# Reading an antibody interface with HycH

The target is HycH, a formate hydrogenlyase maturation protein from Gammaproteobacteria. Its binding site is mostly helical, with a nonpolar patch among charged and polar side chains.

Target sequence: MADQVFFYRLSRKFVDEQFDVPEEAKEVMYYSLAIGHHLGIVDCLSADLVCPLTGYRDWVAKLPEGSEARRKMEGFLTFGEITVYREHCHMLACAFDRLRKAQGVLDEQQLGWTDTFMDQLTALYNDPHMYLMVRSR

Starting antibody Fv: VH: EVQLVQSGAEVKKPGESLKISCKGSGYKFTFYIIGWVRQMPGKGLEWMGMIIPSNSETYYSEKFKVQVTISADKSISTAYLQWSSLKASDTAMYYCARQGRNILEPLAYWGQGTLVTVSS VL: DIVMTQTPLSLSVTPGQPASISCRSSQSLVYSDGYTGLHWYLQKPGQSPQLLIYEASNRYSGVPDRFSGSGSGTDFTLKISRVEAEDVGVYYCMQSLNTLYTFGQGTKVEIK

Modelled complex:
Amino acid sequence: MADQVFFYRLSRKFVDEQFDVPEEAKEVMYYSLAIGHHLGIVDCLSADLVCPLTGYRDWVAKLPEGSEARRKMEGFLTFGEITVYREHCHMLACAFDRLRKAQGVLDEQQLGWTDTFMDQLTALYNDPHMYLMVRSR
Amino acid sequence: EVQLVQSGAEVKKPGESLKISCKGSGYKFTFYIIGWVRQMPGKGLEWMGMIIPSNSETYYSEKFKVQVTISADKSISTAYLQWSSLKASDTAMYYCARQGRNILEPLAYWGQGTLVTVSS
Amino acid sequence: DIVMTQTPLSLSVTPGQPASISCRSSQSLVYSDGYTGLHWYLQKPGQSPQLLIYEASNRYSGVPDRFSGSGSGTDFTLKISRVEAEDVGVYYCMQSLNTLYTFGQGTKVEIK
Repeated sequence: MADQVFFYRLSRKFVDEQFDVPEEAKEVMYYSLAIGHHLGIVDCLSADLVCPLTGYRDWVAKLPEGSEARRKMEGFLTFGEITVYREHCHMLACAFDRLRKAQGVLDEQQLGWTDTFMDQLTALYNDPHMYLMVRSR
Repeated sequence: EVQLVQSGAEVKKPGESLKISCKGSGYKFTFYIIGWVRQMPGKGLEWMGMIIPSNSETYYSEKFKVQVTISADKSISTAYLQWSSLKASDTAMYYCARQGRNILEPLAYWGQGTLVTVSS
Repeated sequence: DIVMTQTPLSLSVTPGQPASISCRSSQSLVYSDGYTGLHWYLQKPGQSPQLLIYEASNRYSGVPDRFSGSGSGTDFTLKISRVEAEDVGVYYCMQSLNTLYTFGQGTKVEIK
């Protein structure tokens, strides 16, 4: 079983709407199209966050038991993959903002993961073409 | 740390063009909206519009839609506000602002402001 | 555009006394995902604006607990339980639904 969890930030823009490709994505998009893959199907942006599986489990367990945010994040542990869309951003941001503010709950590493994840949620919320995929590889 | 540093004060005449800048540092520039806010002398804050740097989409308040152009250069983490032909009524303080660490906190980081004076 | 109306536009307060500022929007600021797009800012004399309260009632980092926000839908209130000298300045409510933000007119708070 995989020992790392990857948070990929993906964009449908390069497949669905034919907009100008951002410079940082051009090489990946060109390669993907050249081999017949769609960018929205292929993992073509970057894994902005990588954490160990045991760390992911401990971090998610810090979310309130029974909360919608905890259930969403635990979906990765149950199904091996979850997808985060714009509609999930407010719920997740509220949960992690509250968690980040709680004194003594998150350690330094978990605070760093939380800050990075919340950066990704902000990017998703701001750009309707973006979504997030959490995977073991 | 997150910083927004704006270009310096400008003294201009009516009809001249102007482009002022807002350089972001300490964060991933393309992840966050940059907005522009006008404050005329002795007046309140007015939202002008924003840019989404990741895809260059811009959104303007109707008041400003044809009066200014908002743009960004991702390679140098800089947003711009520009006029093709200034009017005396453009005399104001102009702020850039960025969202906070999450979507809950709009306009949490502000530049120091750029004073633009347009007079004959 | 959503119109934001603040009352009062000016307020003189004796130090240590409470202050209350109202903000009304022309339409509901509660979005379908639960987001409440109403925020409060303070602009102290000669300074850039600073965020005080986000999503109607959440204090931003470093904001003293004498500041509190409340309200829902179209009617919102900022309260300062005991006004201090450093609280002088202009207070703005701001709505942030979608891509079109709007500030209220501002409320000038002075010490008398």

All structures and outcomes here are computed predictions, with no experiment to confirm them. Antibody residues are labelled heavy or light and numbered sequentially along each chain. Each step is compared with the parent sequence, the best design up to that point.

At the start, heavy I103 and L104 in CDR-H3 lie against the surface around target A93. Heavy F31 and Y32 in CDR-H1 meet target D119, while the light chain reaches target H90, D97 and K101.

## The edge at target D127 and the central patch

Do heavy S54→A and light G34→H improve on the parent sequence? No, predicted binding is on a par, and neither mutation is kept. Alanine lacks the hydroxyl that hydrogen-bonds to target D127, and heavy N55 loses its bond there too. The new histidine finds no lasting partner. The bonds to target D127 therefore seem to contribute little.

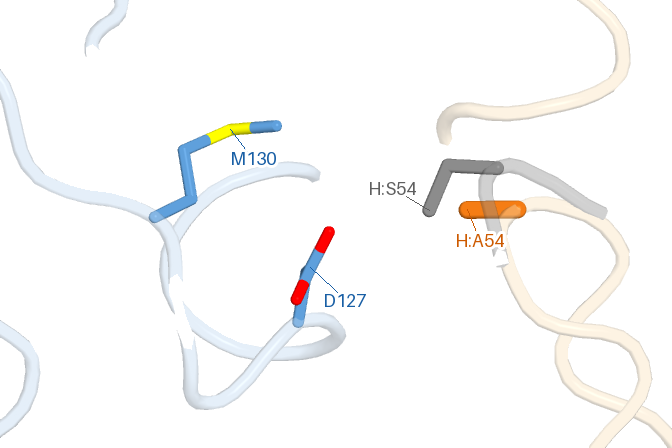
Heavy S54→A near target D127 and M130, with the old side chain gray, the new one orange and target residues blue. Only one of the repeated predictions is pictured each time, with dashes for its possible hydrogen bonds; the text counts only contacts that most of the models share.

What happens to affinity with heavy I103→P and light L100→I? Predicted affinity rises, and both mutations enter the parent sequence. Proline keeps isoleucine's packing against target A93, T122 and Y125 but gives up target C89 and H90, while light D33 gains a hydrogen bond to target Y125. Light position 100 makes no stable contact before or after. Proline may stiffen the loop in a useful shape, though this step cannot separate the two mutations.

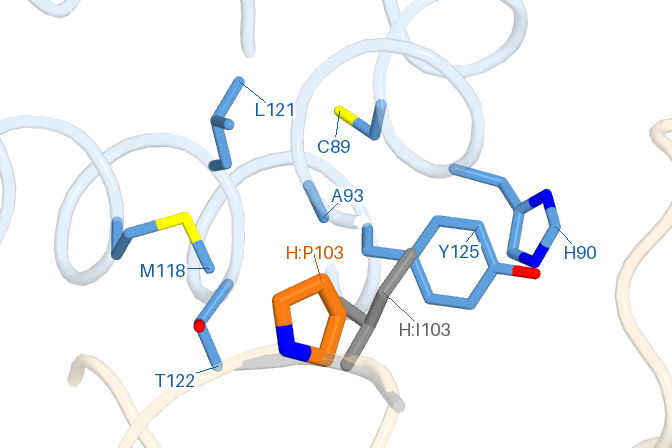
Heavy I103→P among target C89, H90, A93, T122 and Y125.

## The flanks at target R9, N126 and H90

Do heavy F31→S and light D33→Q damage the interface? Yes, binding is predicted to suffer badly. The phenylalanine ring rests against target R9, D119 and A123. Serine hydrogen-bonds to target R9 but keeps only the packing on target D119. Glutamine loses the aspartate's bonds to target H90 and Y125, and light E55 also lets go of target H90. The new polar contacts apparently cannot offset these losses.

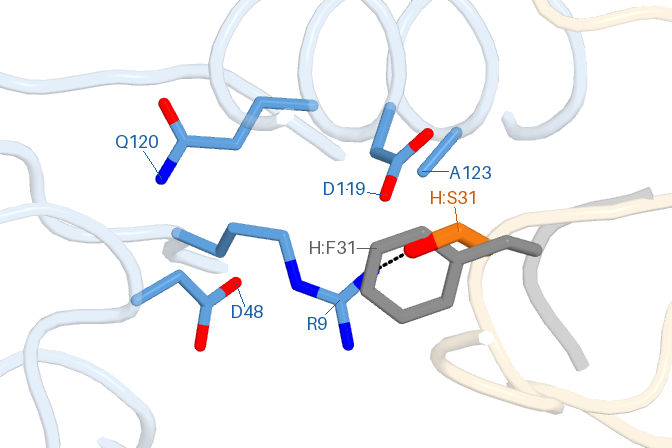
Heavy F31→S beside target R9, D119 and A123.

What is the binding outcome of heavy F31→Y with heavy I52→S? A predicted reduction. Tyrosine preserves the ring's packing and adds hydrogen bonds to target R9 and D48. Serine trades isoleucine's packing on target N126 for a bond to that residue's backbone, and light D33 loses its bonds to target H90 and Y125. Added hydrogen bonds need not help, since polar groups must shed water to form them.

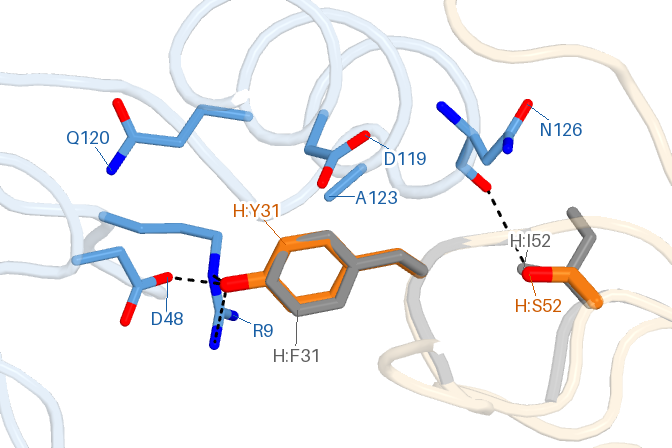
Heavy F31→Y and heavy I52→S with target R9, D48, D119 and N126.

Do heavy I52→M and light Y35→V weaken the interaction? Yes, the modelled interaction is much weaker. Methionine still meets target N126, and valine still meets target H90. Elsewhere, heavy N102 leaves target M118, heavy L104 leaves target A93, and light D33 loses its backbone bond to target H90. The small valine may support the neighbouring loops less well than a tyrosine ring.

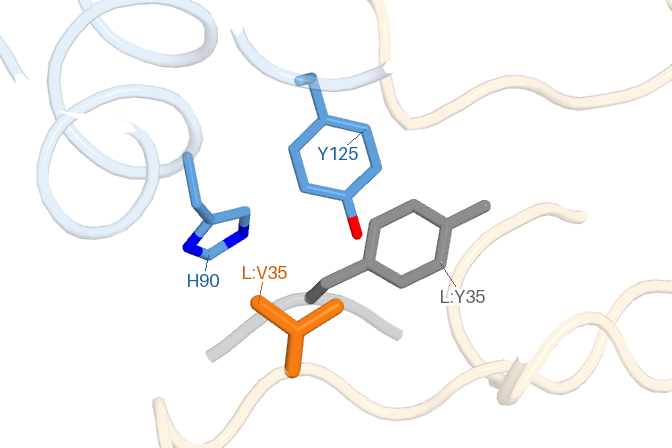
Light Y35→V next to target H90 and Y125.

## CDR-H3 and the loops around it

Is binding better than in the parent sequence with heavy R101→Y and light Y54→L? No, predicted binding declines sharply. Arginine forms a salt bridge with target D115 and bonds through its backbone to target R100, whereas tyrosine only grazes the surface. Leucine cannot replace the hydrogen bonds from light Y54 to target D97 and K101. Either loss could account for the decline.

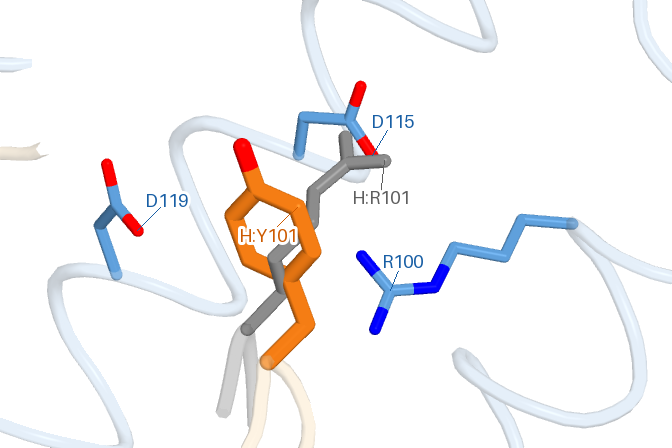
Heavy R101→Y near target R100, D115 and D119.

How does affinity respond to heavy L104→E and light G34→S? Computed affinity falls steeply. In the parent sequence, leucine sits against target H90, A93 and C94, and glycine just brushes target H90. The variant cannot be placed reliably, so its contacts are unknown. A carboxylate on that largely nonpolar patch, near acidic target D97, is a plausible cost.

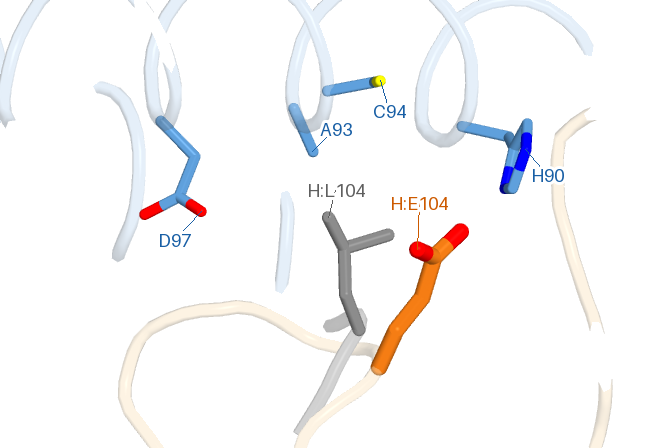
Heavy L104→E with target H90, A93, C94 and D97.

Is the interface harmed by heavy I33→R and light D33→R? Yes, binding is expected to suffer greatly. The heavy-chain arginine keeps isoleucine's contact with target N126 but brings positive charge near target R86. The light-chain arginine abandons target H90 and Y125 for a salt bridge with target E68. The antibody shifts, losing further bonds to target H90 and K101, which suggests that the new bridge comes at the expense of the wider fit.

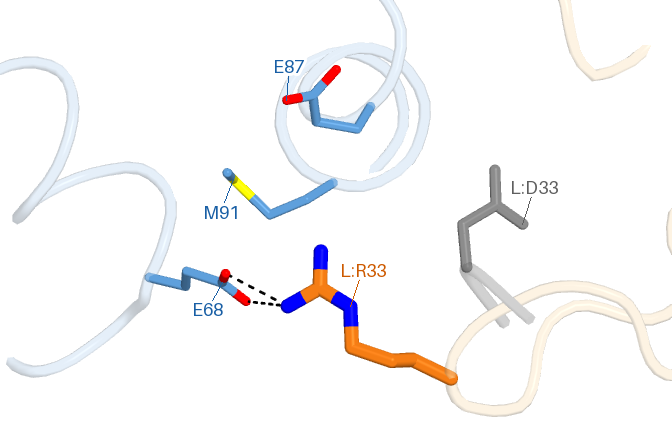
Light D33→R near target E68, E87 and M91, with the old binder laid onto the new pose.

What comes of heavy F31→W with heavy R101→P? A large reduction in predicted binding. Tryptophan lies against target D48 instead of target R9, D119 and A123, perhaps because it is too bulky for phenylalanine's place. Proline has neither a charge nor a backbone NH, and both the salt bridge to target D115 and the bond to target R100 disappear.

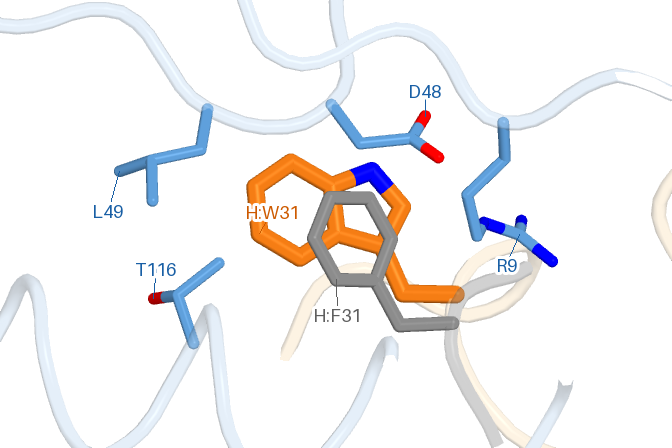
Heavy F31→W near target R9, D48 and L49, with the old binder laid onto the new pose.

Does the interaction weaken with heavy L104→I and light Y35→T? Yes, it is predicted to weaken. Both positions still touch target H90, but isoleucine misses leucine's contacts with target A93 and C94. Light D33 also comes away from target H90 and Y125. Leucine and isoleucine differ only in branching, so shape may matter here as well as hydrophobicity.

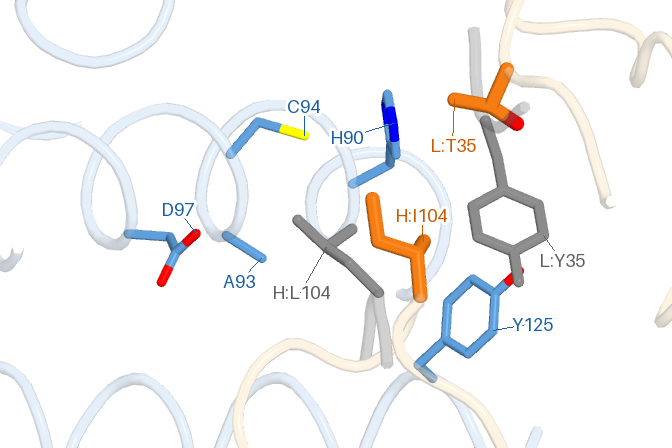
Heavy L104→I and light Y35→T around target H90, A93 and C94.

Do heavy A108→G and light T99→N improve on the parent sequence? Yes, predicted binding improves, and both mutations are carried forward. Neither position holds a lasting contact with the target, before or after. Heavy R101 gains packing against target R100, while light D33 loses packing against target H90. These contacts do not explain the gain, which may be an indirect effect of loop shape.

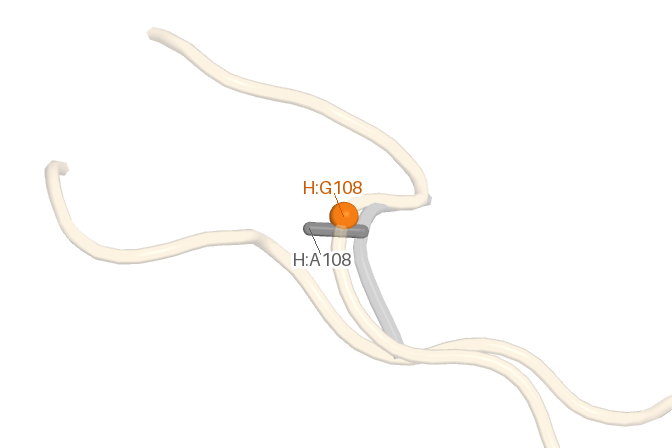
Heavy A108→G, with no target residue close enough to draw.

## Polar contacts around target H90, D97 and D119

What happens to affinity when heavy I33→P and light D33→S are introduced? Predicted affinity falls. Proline retains the packing on target N126, and serine offers its own hydrogen bond to target H90 in place of aspartate's backbone bond. However, heavy F31 loses its bond to target N126, and light E55 its bond to target H90. New bonds to target D127 and H129 seem not to compensate.

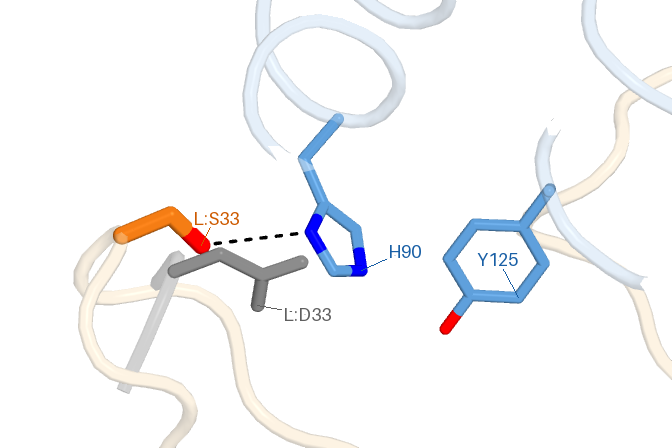
Light D33→S beside target H90 and Y125.

Do heavy Y32→R and light R59→Q damage the interface? Yes, binding is expected to suffer. Like tyrosine, the new arginine lies against target D119 and T122, and it replaces the hydrogen bond to target D119 with a salt bridge. Glutamine preserves the backbone bond to target K101. These local contacts offer little explanation, although heavy R101 does lose its bond to target R100.

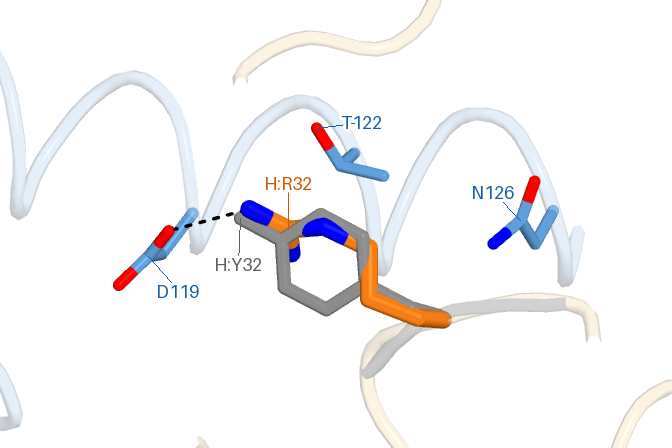
Heavy Y32→R with target D119, T122 and N126.

What is the outcome of heavy F31→H with light D33→H? A reduction in computed binding. The heavy-chain histidine keeps most of phenylalanine's packing and hydrogen-bonds to target R9 and D119, but no longer rests on target Q120. The light-chain histidine loses the backbone bond to target H90, and heavy N102 loses a bond to target D97. The cost could lie on either chain.

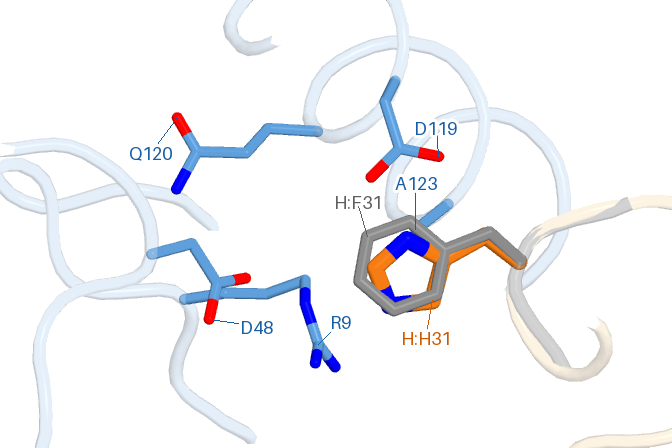
Heavy F31→H among target R9, D119, Q120 and A123.

Do heavy N55→K and heavy R101→Y weaken the interaction? Yes, the predicted weakening is severe. In the parent sequence, the asparagine only skims target D127, while the arginine lies against target R100 and bonds to it through the backbone. No dependable pose emerges for the variant. Tyrosine at heavy position 101 again accompanies a large loss, but the lysine may contribute.

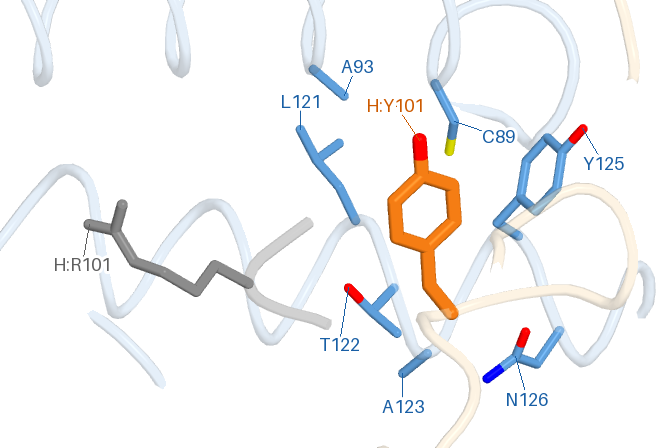
Heavy R101→Y, with the variant laid onto the earlier design's pose and target A93, T122, Y125 and N126 drawn.

Does binding improve with heavy F31→L and heavy R101→K? No, modelled binding declines greatly. The backbone bonds to target N126 and R100 survive. Yet leucine loses the ring's packing on target R9, D119, Q120 and A123, and lysine loses arginine's packing on target R100. Preserving hydrophobicity and charge is apparently not enough, perhaps because the flat phenyl and guanidinium groups fit these surfaces better.

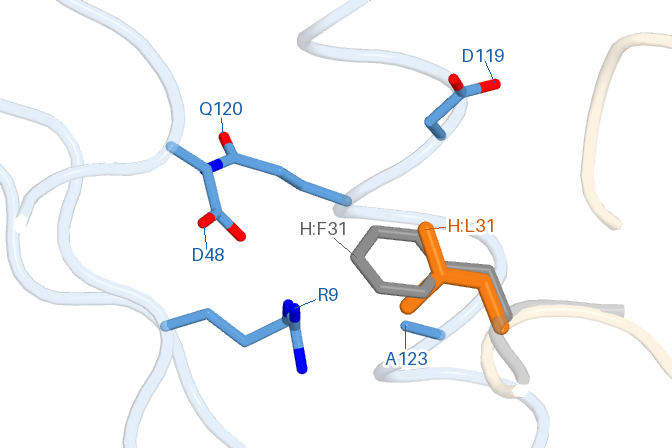
Heavy F31→L facing target R9, D119, Q120 and A123.

Where does affinity go with heavy N102→Y and light D33→Y? It is predicted to fall. Asparagine hydrogen-bonds to target D97 and rests on target M118, whereas its replacement only brushes target T122. The light-chain tyrosine trades the backbone bond to target H90 for glancing contact with target E87 and H90. Large rings may fit poorly where these short polar residues sit.

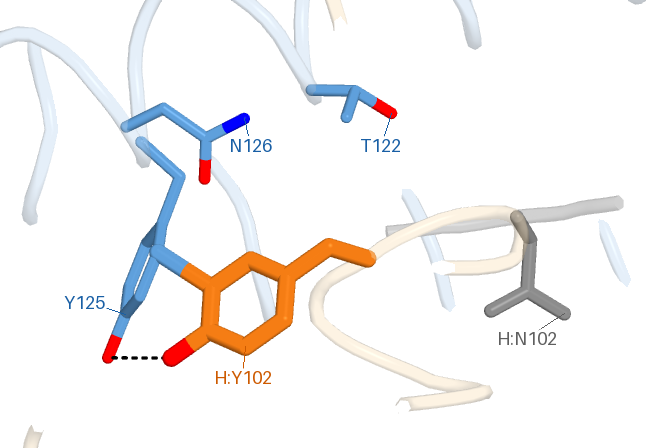
Heavy N102→Y near target T122, Y125 and N126, with the old binder laid onto the new pose.

## The whole interface

The best design carries heavy I103→P, heavy A108→G, light T99→N and light L100→I. Its predicted binding is far better than that of the start, and its interface is modelled with confidence.

Final sequence: VH: EVQLVQSGAEVKKPGESLKISCKGSGYKFTFYIIGWVRQMPGKGLEWMGMIIPSNSETYYSEKFKVQVTISADKSISTAYLQWSSLKASDTAMYYCARQGRNPLEPLGYWGQGTLVTVSS VL: DIVMTQTPLSLSVTPGQPASISCRSSQSLVYSDGYTGLHWYLQKPGQSPQLLIYEASNRYSGVPDRFSGSGSGTDFTLKISRVEAEDVGVYYCMQSLNNIYTFGQGTKVEIK

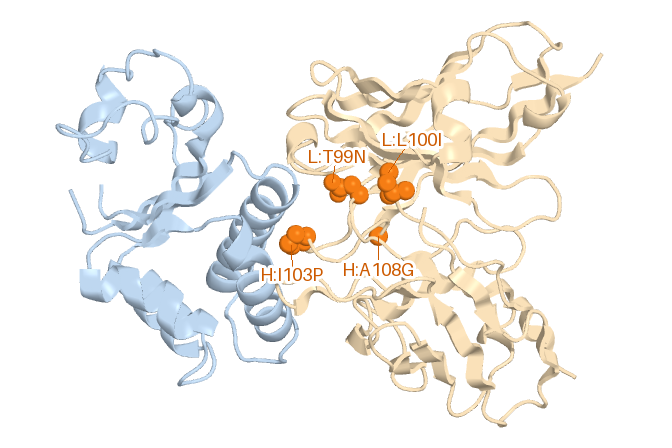
The whole final complex, with the target pale blue, the binder pale orange and side chains that differ from the start as orange spheres.

Because mutations come in pairs, preferences at single positions are inferences. At the centre, the predictions favor nonpolar side chains of the right shape: heavy P103 against target A93, T122 and Y125, and heavy L104 against target H90 and A93. Beside them, they favor arginine at heavy 101, which packs on target R100 despite the shared charge, and a short polar residue at heavy 102 to bond with target D97.

On the flanks, the predictions favor the aromatic rings of heavy F31 and Y32 around target D119, with heavy I33 and I52 against target N126. Light D33, Y35 and E55 surround target H90 with acidic and aromatic groups, and light Y54 supplies hydrogen bonds to target D97 and K101. Bonds to target D127 appear dispensable.

The predictions argue against putting charge on the central patch, shrinking light Y35, or replacing heavy F31, heavy R101 or light D33. They also disfavor variants that gain a hydrogen bond or salt bridge while giving up the existing packing or the bonds to target H90.